# Designing a minibinder for a DUF4279 domain-containing protein

The target is a DUF4279 domain-containing protein from Cytophagales.

Target sequence: MPAAHSYVYFALQGHDFDPAEVTRRLGTEPTAAWRRGDKLRYNPSAKYACWQWQTRPAALLLDELVTQVVARFEDHAPAIVGLKQQFGLDSVLEIVLYVDVNDEAPAPALGHDLRTISFLYRTQTTTDVDIYRYDSREEE

Starting binder: MLKLKAKNYKELKKEFEILGVELAKDPDGDPVIEFYVVDENGEEYVVIVRPHSSDLTHLFKMDFEVIDVFPASEQ

Co-folded model of the target and the binder:
């Protein structure tokens, strides 16, 4: 049975900037990065530039995935703010949540602890949740 | 480029072992589904489909249109 596993990413997005500058300034490699105009998997021309770091999809609790991202970036909050100001970027904490509607599956829980809230506020990062429902019983 | 005529999950399973699925949106906010598959020769592909419904709850039963297929090595 194929599995759809939730994941979380932190992204810096802007109209036009060089993601390599973010890599140099933060001292960490992105999991994906692109420039405005790049051809992406199902997008023939990207409308904005992006630098992002994504958890691997995993059968972990959602707060554990969020914590992976926060733990990686929280010590870089001043650099993130500086990059946002220098290049006019937005930052987002994105949660891609898969919900199996099979009533025998545990319902997911989503909340943010104060550590996460502090990171979001210090970096002026918005959060967003894309929720995808599916029924694993229908695969069979 | 590989051409597939599968129009739903059941037909796709006839040709491939399905390793995984990812639900996503294109830049216009329209849904797409990515199937990670392997053929009988062990070659892995990503099959990108446009579902015929924006409600992806029934992804294993709904009809879709294959819009791209590429080897997993090409990303």
């Amino acid at each position: 049975m194929p599995a759809a596993h939730s994941y979380v990413y932190f992204a810096l997005q802007g109209h036009d900037f060089d993601p390599a500058e973010v890599t140099r300034r933060l001292g960490t490699e992105p999991t994906a990065a692109w420039r405005r105009g790049d051809k992406l998997r199902y997008n023939p021309s990207a409308k904005y530039a992006c630098w992002q770091w994504q958890t691997r999809p995993a059968a972990l609790l959602l707060d554990e995935l969020v914590t992976q991202v926060v733990a990686r970036f929280e010590d870089h909050a001043p650099a993130i703010v500086g990059l946002k100001q220098q290049f006019g970027l937005d930052s987002v904490l994105e949660i891609v949540l898969y919900v199996d509607v099979n009533d025998e599956a545990p319902a997911p829980a989503l909340g943010h602890d104060l550590r996460t809230i502090s990171f979001l506020y210090r970096t002026q990062t918005t959060t967003d949740v894309d929720i995808y429902r599916y029924d694993s019983r229908e695969e069979e | 480029m590989l051409k597939l005529k599968a129009k739903n999950y059941k037909e796709l399973k006839k040709e491939f072992e399905i390793l995984g699925v990812e639900l996503a949106k294109d830049p216009d906010g329209d849904p797409v589904i990515e199937f990670y598959v392997v053929d009988e020769n062990g070659e892995e592909y990503v099959v990108i489909v446009r579902p015929h419904s924006s409600d992806l709850t029934h992804l294993f039963k709904m009809d879709f249109e294959v819009i791209d297929v590429f080897p997993a090595s090409e990303q």

None of these binders has been made or tested, and all structures and binding effects are predictions.

## Round 1

What happens with T to D at position 57? This binder loop residue makes backbone hydrogen bonds with the target's R133 and D135 and rests against its Y134.

The substitution is predicted to impair binding, and the starting design remains the baseline. No reliable pose emerges. Aspartate trades a methyl group for a negative charge, which may sit poorly beside the target's aromatic ring and acidic D135.

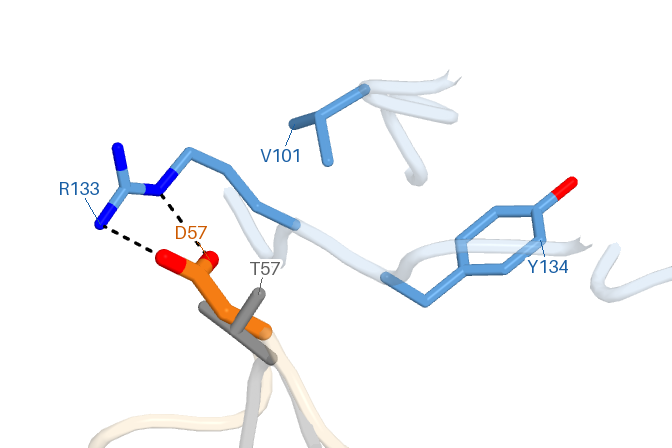
T to D at binder position 57 near target V101, R133 and Y134, with the old side chain gray, the new one orange and target residues blue. The close-ups each come from a single predicted structure, whose polar contacts are dashed; some don't hold up in repeat predictions, and the text doesn't count them.

## Round 2

How does K to R at position 61 fare? The binder's lysine lies in a loop, against the target's E138.

The variant is inferior by the score and is dropped. Its placement on the target is uncertain. Both residues are positive, so the cause may be arginine's larger, flatter tip.

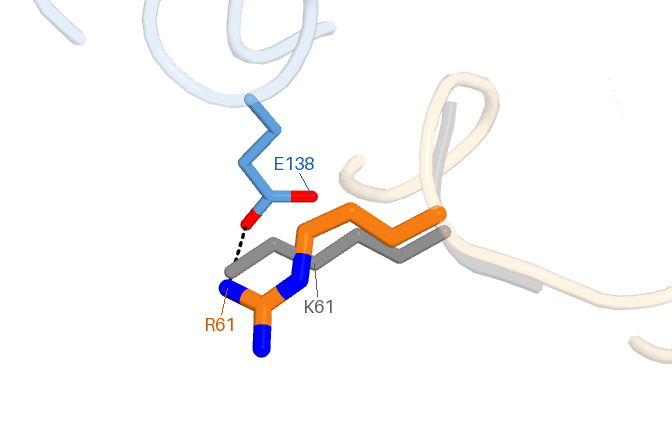
K to R at binder position 61, beside target E138.

## Round 3

What follows from Y to L at position 9, D to E at 26, L to R at 56 and F to Y at 70? The binder's helical Y9 hydrogen-bonds to target E139, and its strand residue F70 leans on target R41. In the binder's loops, D26 grazes target Y42, and L56 grazes target Y132, R133 and Y134.

The set is computed to be unfavorable and is discarded, with no dependable pose. Leucine cannot keep tyrosine's hydrogen bond, and the new arginine might repel target R133, but neither effect is isolated.

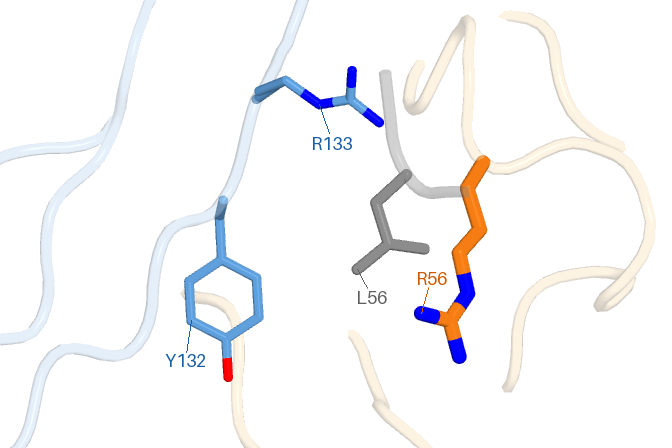
L to R at binder position 56, overlaid on the baseline's pose near target Y132 and R133.

## Round 4

Does L to V at position 19 matter? This leucine, in the binder's first strand, only brushes the target's P2.

The change is predicted to impair binding, so leucine stays. The model cannot place the variant with confidence, and so faint a contact does not explain why. The shorter, branched valine may alter the binder's own packing.

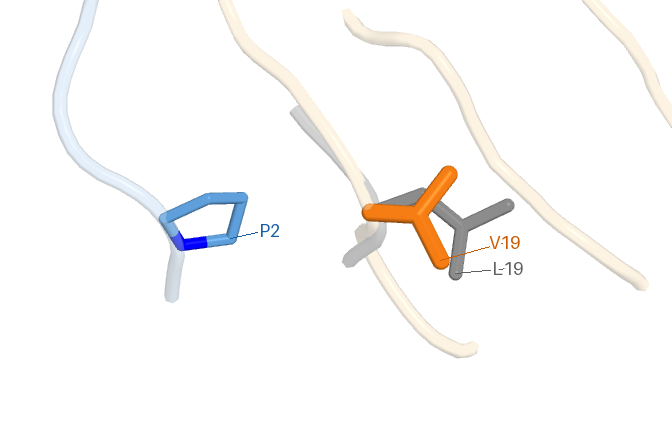
L to V at binder position 19, near target P2.

## Round 5

What does A to M at position 24 do? The alanine sits in the binder's first strand, just within reach of target Y42 and Y132.

Methionine is computed to be unfavorable and is not kept. No clear binding arrangement appears. A long side chain could fill a gap between aromatic rings, but the result suggests there is little spare room here.

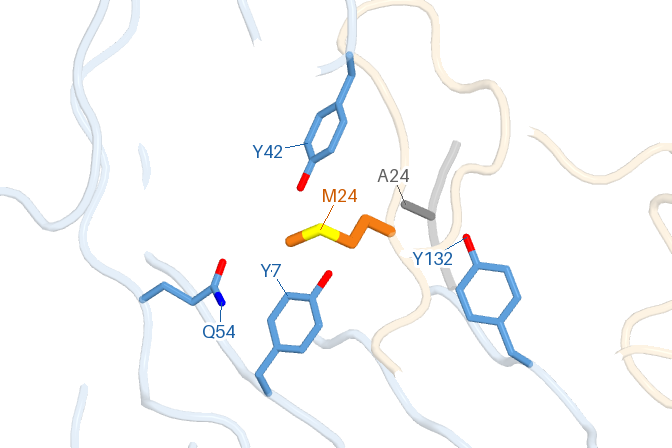
A to M at binder position 24, among target Y7, Y42, Q54 and Y132.

## Round 6

How does the binder respond to L to A at position 19, E to P at 34, F to L at 60 and D to P at 68? Its strand residue E34 forms a salt bridge with target R41 and a hydrogen bond with target Y42. Its F60 lies against target P2, E138 and E139, while its L19 and D68 skim target P2 and R41, respectively.

By the score this combination is inferior, and the baseline stands. The pose is unresolved. The prolines are plausible culprits, since both fall in strands and lack the backbone NH used in sheet pairing.

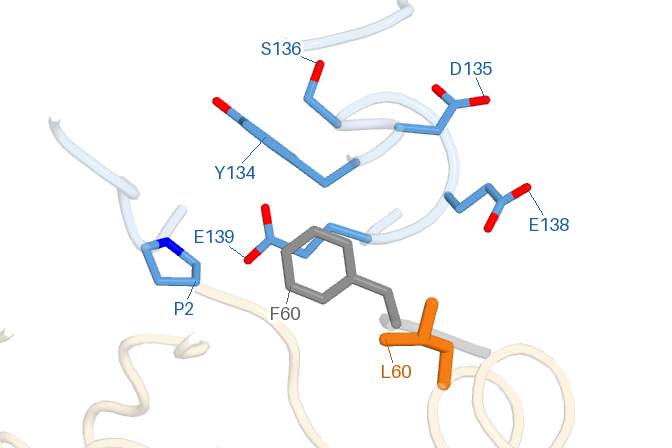
F to L at binder position 60, overlaid on the baseline's pose near target P2, Y134, E138 and E139.

## Round 7

What comes of K to M at position 25, E to D at 34, I to T at 48 and D to A at 55? The binder's K25 rests on target Y132, and its E34 and I48 both meet target R41 and Y42. Its D55 forms a salt bridge with target R133.

Together they are predicted to impair binding and are set aside. There is no trustworthy pose to inspect. Alanine cannot form the salt bridge, aspartate has less reach than glutamate, and threonine offers less nonpolar surface than isoleucine, so several losses may add up.

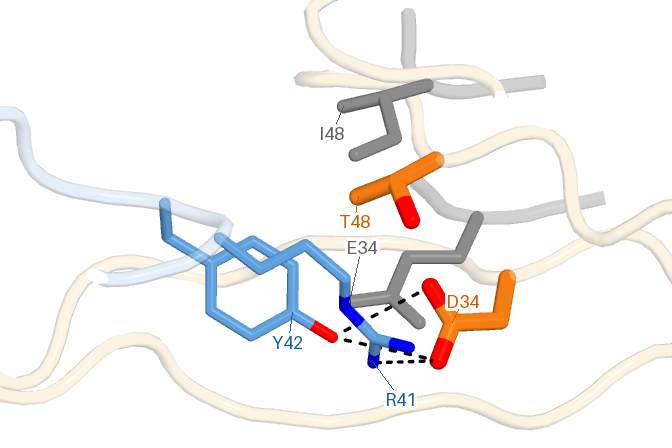
E to D at binder position 34 and I to T at 48, beside target R41 and Y42.

## Round 8

What is the effect of Y to R at position 9? From the binder's helix, the tyrosine presses against target E139 and hydrogen-bonds to it.

Arginine is inferior by the score, and tyrosine is retained. The variant finds no convincing pose, although its charge complements glutamate. The aromatic ring may supply packing that a flexible, charged side chain cannot.

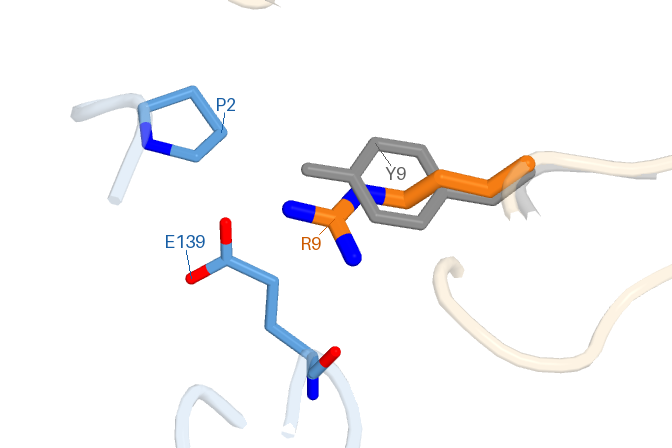
Y to R at binder position 9, overlaid on the baseline's pose near target P2 and E139.

## Round 9

Where do E to D at position 22, T to D at 57, K to G at 61 and V to F at 69 lead? The binder's E22 hydrogen-bonds to target Y7, its T57 runs along target R133 to D135, and its K61 touches target E138. Its strand residue V69 has no consistent target contact.

The group is computed to be unfavorable and goes no further. Its pose is uncertain. Aspartate at 57 is unfavorable alone in round 1 and could account for this, leaving the other substitutions hard to judge.

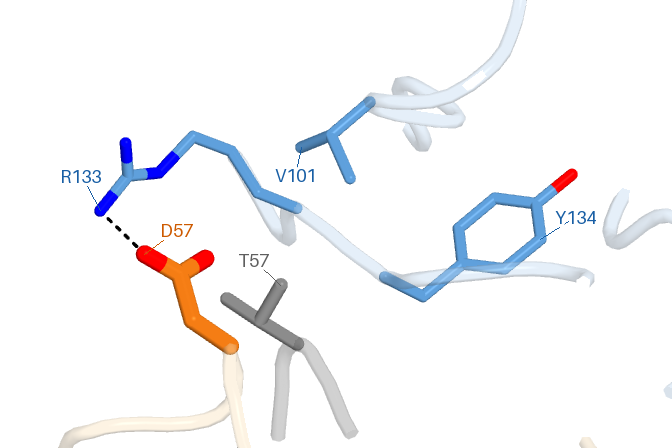
T to D at binder position 57, with target V101, R133 and Y134.

## Round 10

What about L to M at position 19, E to F at 22, L to I at 23 and P to N at 27? The binder's L19 brushes target P2, and its E22 hydrogen-bonds to target Y7. Its L23 lies against target Y98 and Y132, with a backbone hydrogen bond to the former, and its loop residue P27 touches target N43.

The set is computed to be roughly neutral and is not adopted. Binder M19 still skims target P2, while binder F22 exchanges the hydrogen bond for packing against target H5 and P57. The binder's I23 keeps leucine's contacts and adds a backbone hydrogen bond to target Y7, and its N27 touches target N43 and K47. Elsewhere, binder A24 settles against target Y42, and binder F60 leaves target P2. Gains and losses appear to cancel.

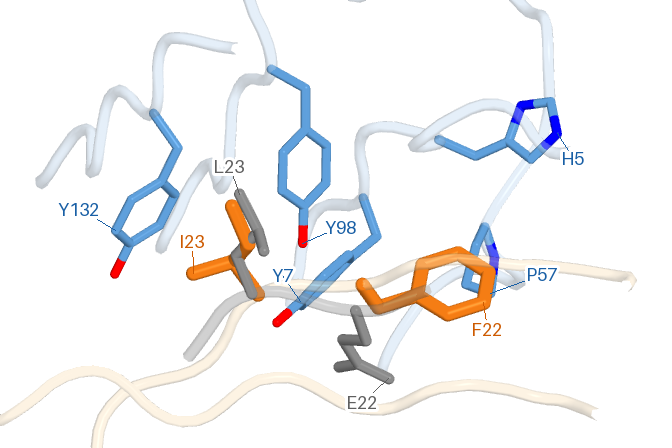
L to I at binder position 23 and E to F at 22, near target H5, Y7, P57, Y98 and Y132.

## Round 11

How do E to F at position 22, L to Q at 56, F to R at 60 and F to L at 70 work together? Binder E22 hydrogen-bonds to target Y7, and binder L56 lightly touches target Y132 to Y134. The binder's F60 lies against target P2, E138 and E139, and its F70 against target R41.

Predicted binding is impaired, so the baseline is unchanged. No pose is well supported. Since F22 is tolerated in round 10's combination, suspicion falls more on the other substitutions, particularly the polar replacements for nonpolar residues at 56 and 60.

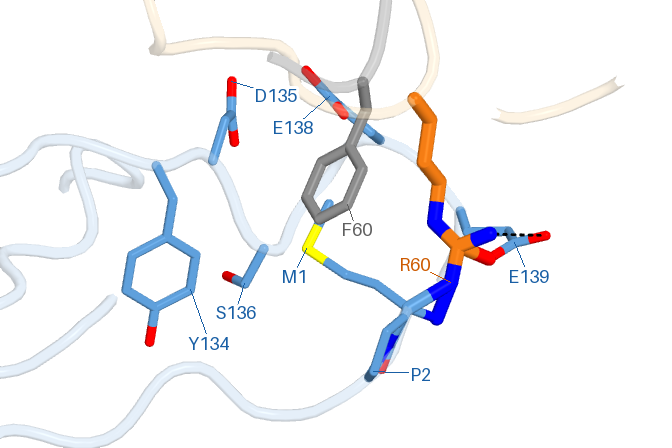
F to R at binder position 60, near target M1, P2, Y134, E138 and E139.

## Round 12

What results from L to Y at position 23, A to W at 24, K to F at 25 and F to Q at 70? The binder's L23, A24 and K25 all meet target Y132, with L23 also touching target Y98 and A24 grazing target Y42. Binder F70 leans on target R41.

This design is inferior by the score and is left behind. It cannot be positioned reliably. Consecutive aromatic residues may overcrowd a surface already lined with tyrosines, consistent with the methionine result at position 24.

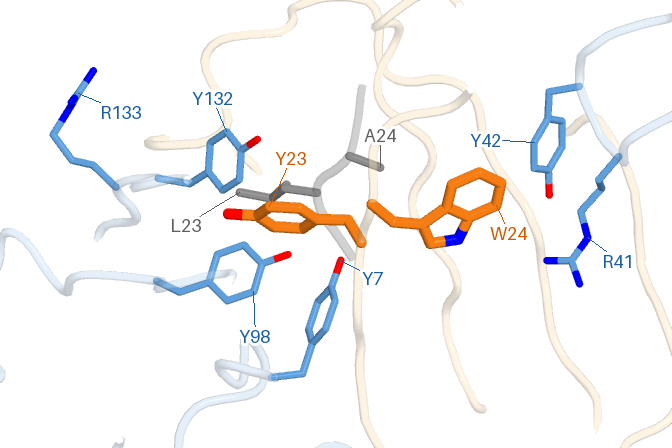
L to Y at binder position 23 and A to W at 24, among target Y7, Y42, Y98 and Y132.

## Round 13

What does F to D at position 70 change? The phenylalanine, in the binder's fourth strand, lies against target R41.

The substitution is computed to be unfavorable and is not carried forward. Without a dependable pose, there is no evidence of a new salt bridge. Aspartate is a poor strand former and gives up the ring's packing, which may outweigh any attraction to arginine.

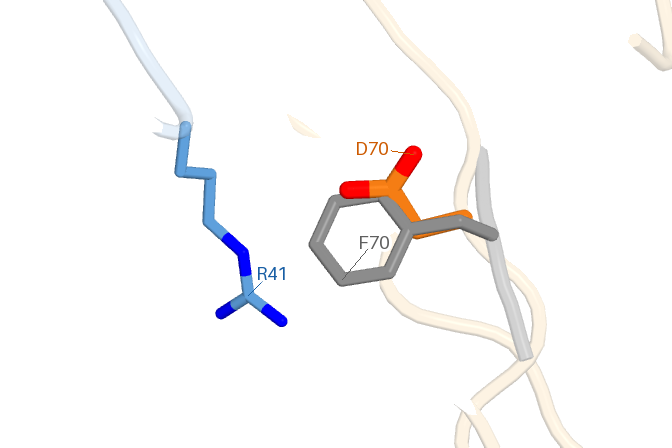
F to D at binder position 70, beside target R41.

## Round 14

What happens with V to A at position 21, L to I at 23, F to L at 60 and K to Q at 61? In the binder's first strand, V21 skims target P2, A3 and A4, while L23 meets target Y98 and Y132. In its loop, F60 touches target P2, E138 and E139, and K61 touches target E138.

The combination is predicted to improve binding greatly and becomes the baseline. The pose shifts. Binder A21 and I23 both make backbone hydrogen bonds with target A3, and I23 nestles against target A4, Y98 and Y134. Binder L60 contacts target M1, E138 and E139, with a backbone hydrogen bond to E138, while binder Q61 only grazes those glutamates.

The binder's Y9 moves from target E139 to M1 and E140, its K13 gains a salt bridge with target E140, and its I18 leaves target P2. The smaller alanine may let the backbones approach and pair. No single substitution can take the credit, however: I23 also appears in a neutral set and L60 in an unfavorable one.

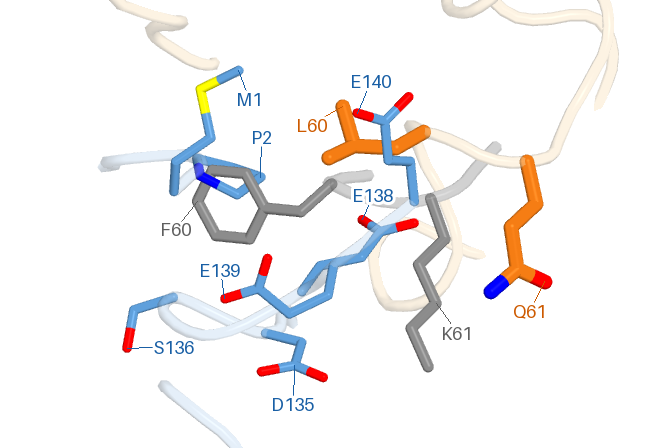
F to L at binder position 60 and K to Q at 61, near target M1, P2, E138, E139 and E140.

## Round 15

How do E to Y at position 22, A to Y at 24, D to N at 26 and G to M at 29 fare? In the baseline, binder E22 touches target A3 and hydrogen-bonds to target H5. Binder A24 and D26 rest on target Y42, and the binder's loop residue G29 brushes target Y132.

They are far inferior by the score and are discarded. No credible pose remains. Bulk at position 24 is again a suspect, though replacing glycine could also strain the loop.

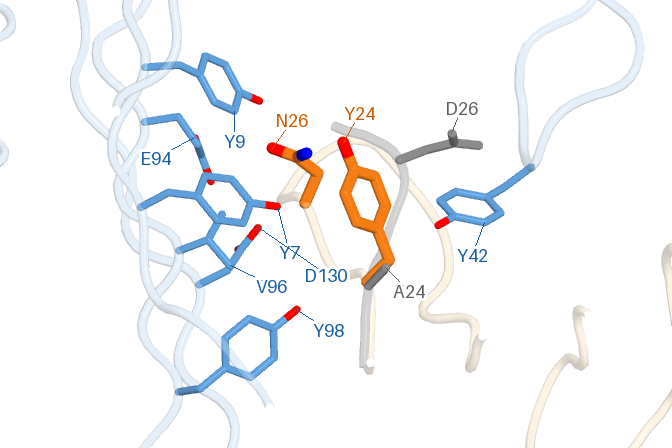
D to N at binder position 26 and A to Y at 24, overlaid on the baseline's pose near target Y7, Y42, Y98 and D130.

## Round 16

Does H to N at position 58 make a difference? This binder loop residue has only a glancing contact with target E138.

The change is computed to be strongly unfavorable, so histidine stays. The pose becomes uncertain, which such a light contact does not explain. Histidine may help shape the loop that presents its neighbors to the target.

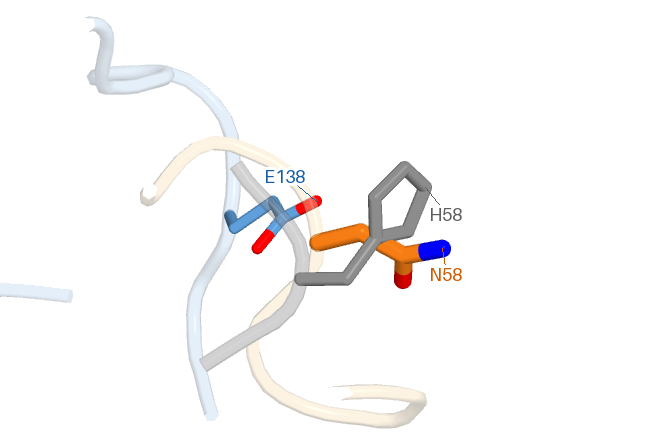
H to N at binder position 58, near target E138.

## Round 17

What follows from K to D at position 25, L to P at 56, H to K at 58 and L to D at 60? The binder's K25 forms a salt bridge with target D130 and lies on target Y132, and its L56 sits against target Y132 and Y134. Binder H58 grazes target E138, while binder L60 touches target M1, E138 and E139.

The set is predicted to impair binding severely and is dropped, with no reliable pose. Both new aspartates would face acidic target residues, and proline could distort the loop. Their separate contributions are unknown.

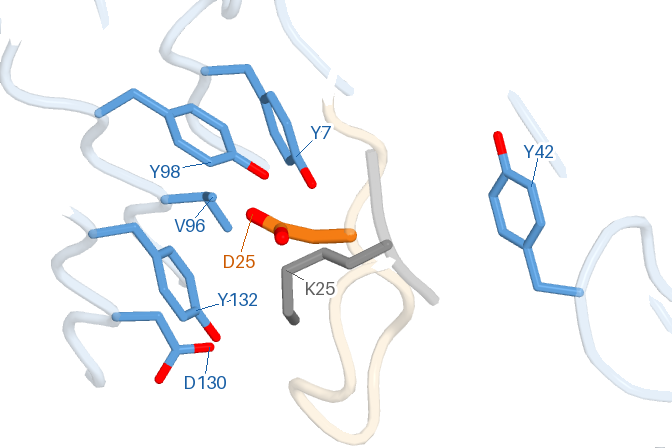
K to D at binder position 25, overlaid on the baseline's pose near target Y98, D130 and Y132.

## Round 18

What is the effect of L to A at position 56? The binder's leucine rests against the rings of target Y132 and Y134.

Alanine is far inferior by the score, and leucine is kept. The model no longer places the binder confidently. A methyl group probably cannot cover the aromatic surface that leucine buries.

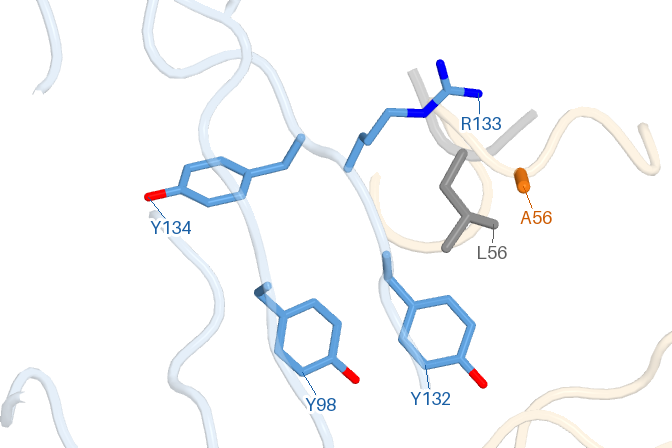
L to A at binder position 56, near target Y98, Y132, R133 and Y134.

## Round 19

What does Y to S at position 36 do? This residue in the binder's second strand hydrogen-bonds to target R41 in the starting design, but has no consistent target contact in the baseline.

The substitution is predicted to improve binding and joins the baseline. Serine makes no lasting target contact either, and binder D28 loses its packing against target Y48. The contacts do not explain the gain, which may arise within the binder.

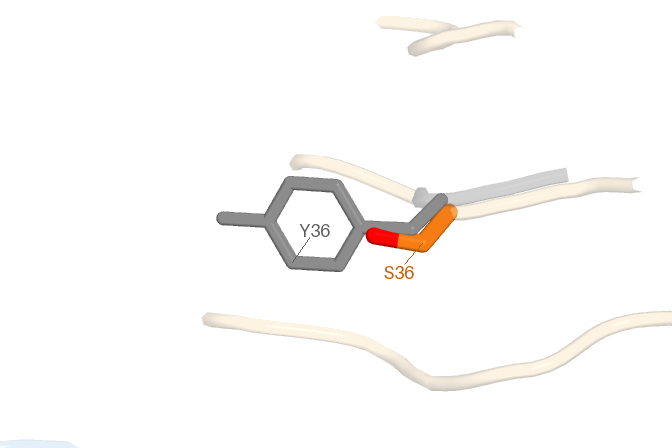
Y to S at binder position 36, with no target residue close enough to be drawn.

## The best design

The best design combines the substitutions of rounds 14 and 19. It is far superior to the start by the score, and its interface is predicted with confidence.

Final binder: MLKLKAKNYKELKKEFEILGAEIAKDPDGDPVIEFSVVDENGEEYVVIVRPHSSDLTHLLQMDFEVIDVFPASEQ

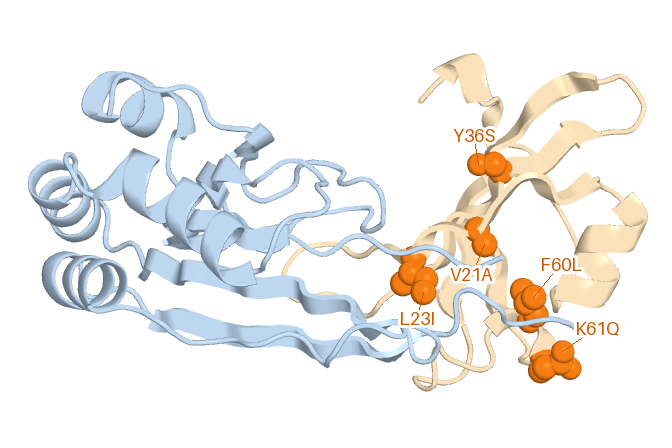
The whole final complex, with the target pale blue, the binder pale orange and side chains that differ from the start as orange spheres.

## What the predictions favor

The predictions favor a binder strand whose backbone pairs with target A3, here through A21 and I23, beside an E22 that hydrogen-bonds to target H5. The target's tyrosines appear to suit moderately sized nonpolar side chains: binder I23 against target Y98 and Y134, L56 against target Y132 and Y134, and V32 and I48 against target Y42. Binder position 24 is best left small.

Around this core, the favored design pairs opposite charges: binder K25 with target D130, E34 with target R41, and K13 with target E140. These pairs are modelled, but no round tests them singly. The binder's loop from 56 to 61 follows the target's C-terminal stretch, with T57 against target V101, R133 and Y134, L59 and L60 making backbone hydrogen bonds to target E138, and Q61 hydrogen-bonding to the backbone of target E139. Serine is preferred to tyrosine at binder position 36, which lacks steady target contact.

On the binder, the single substitutions argue most strongly against shrinking L56 or replacing H58 with asparagine. In the starting design, they also disfavor arginine at 9 or 61, valine at 19, methionine at 24 and aspartate at 57 or 70. Prolines in strands, crowded aromatics at 23 to 25 and acids facing the target's acidic residues also look worth avoiding, though that evidence comes from combined substitutions.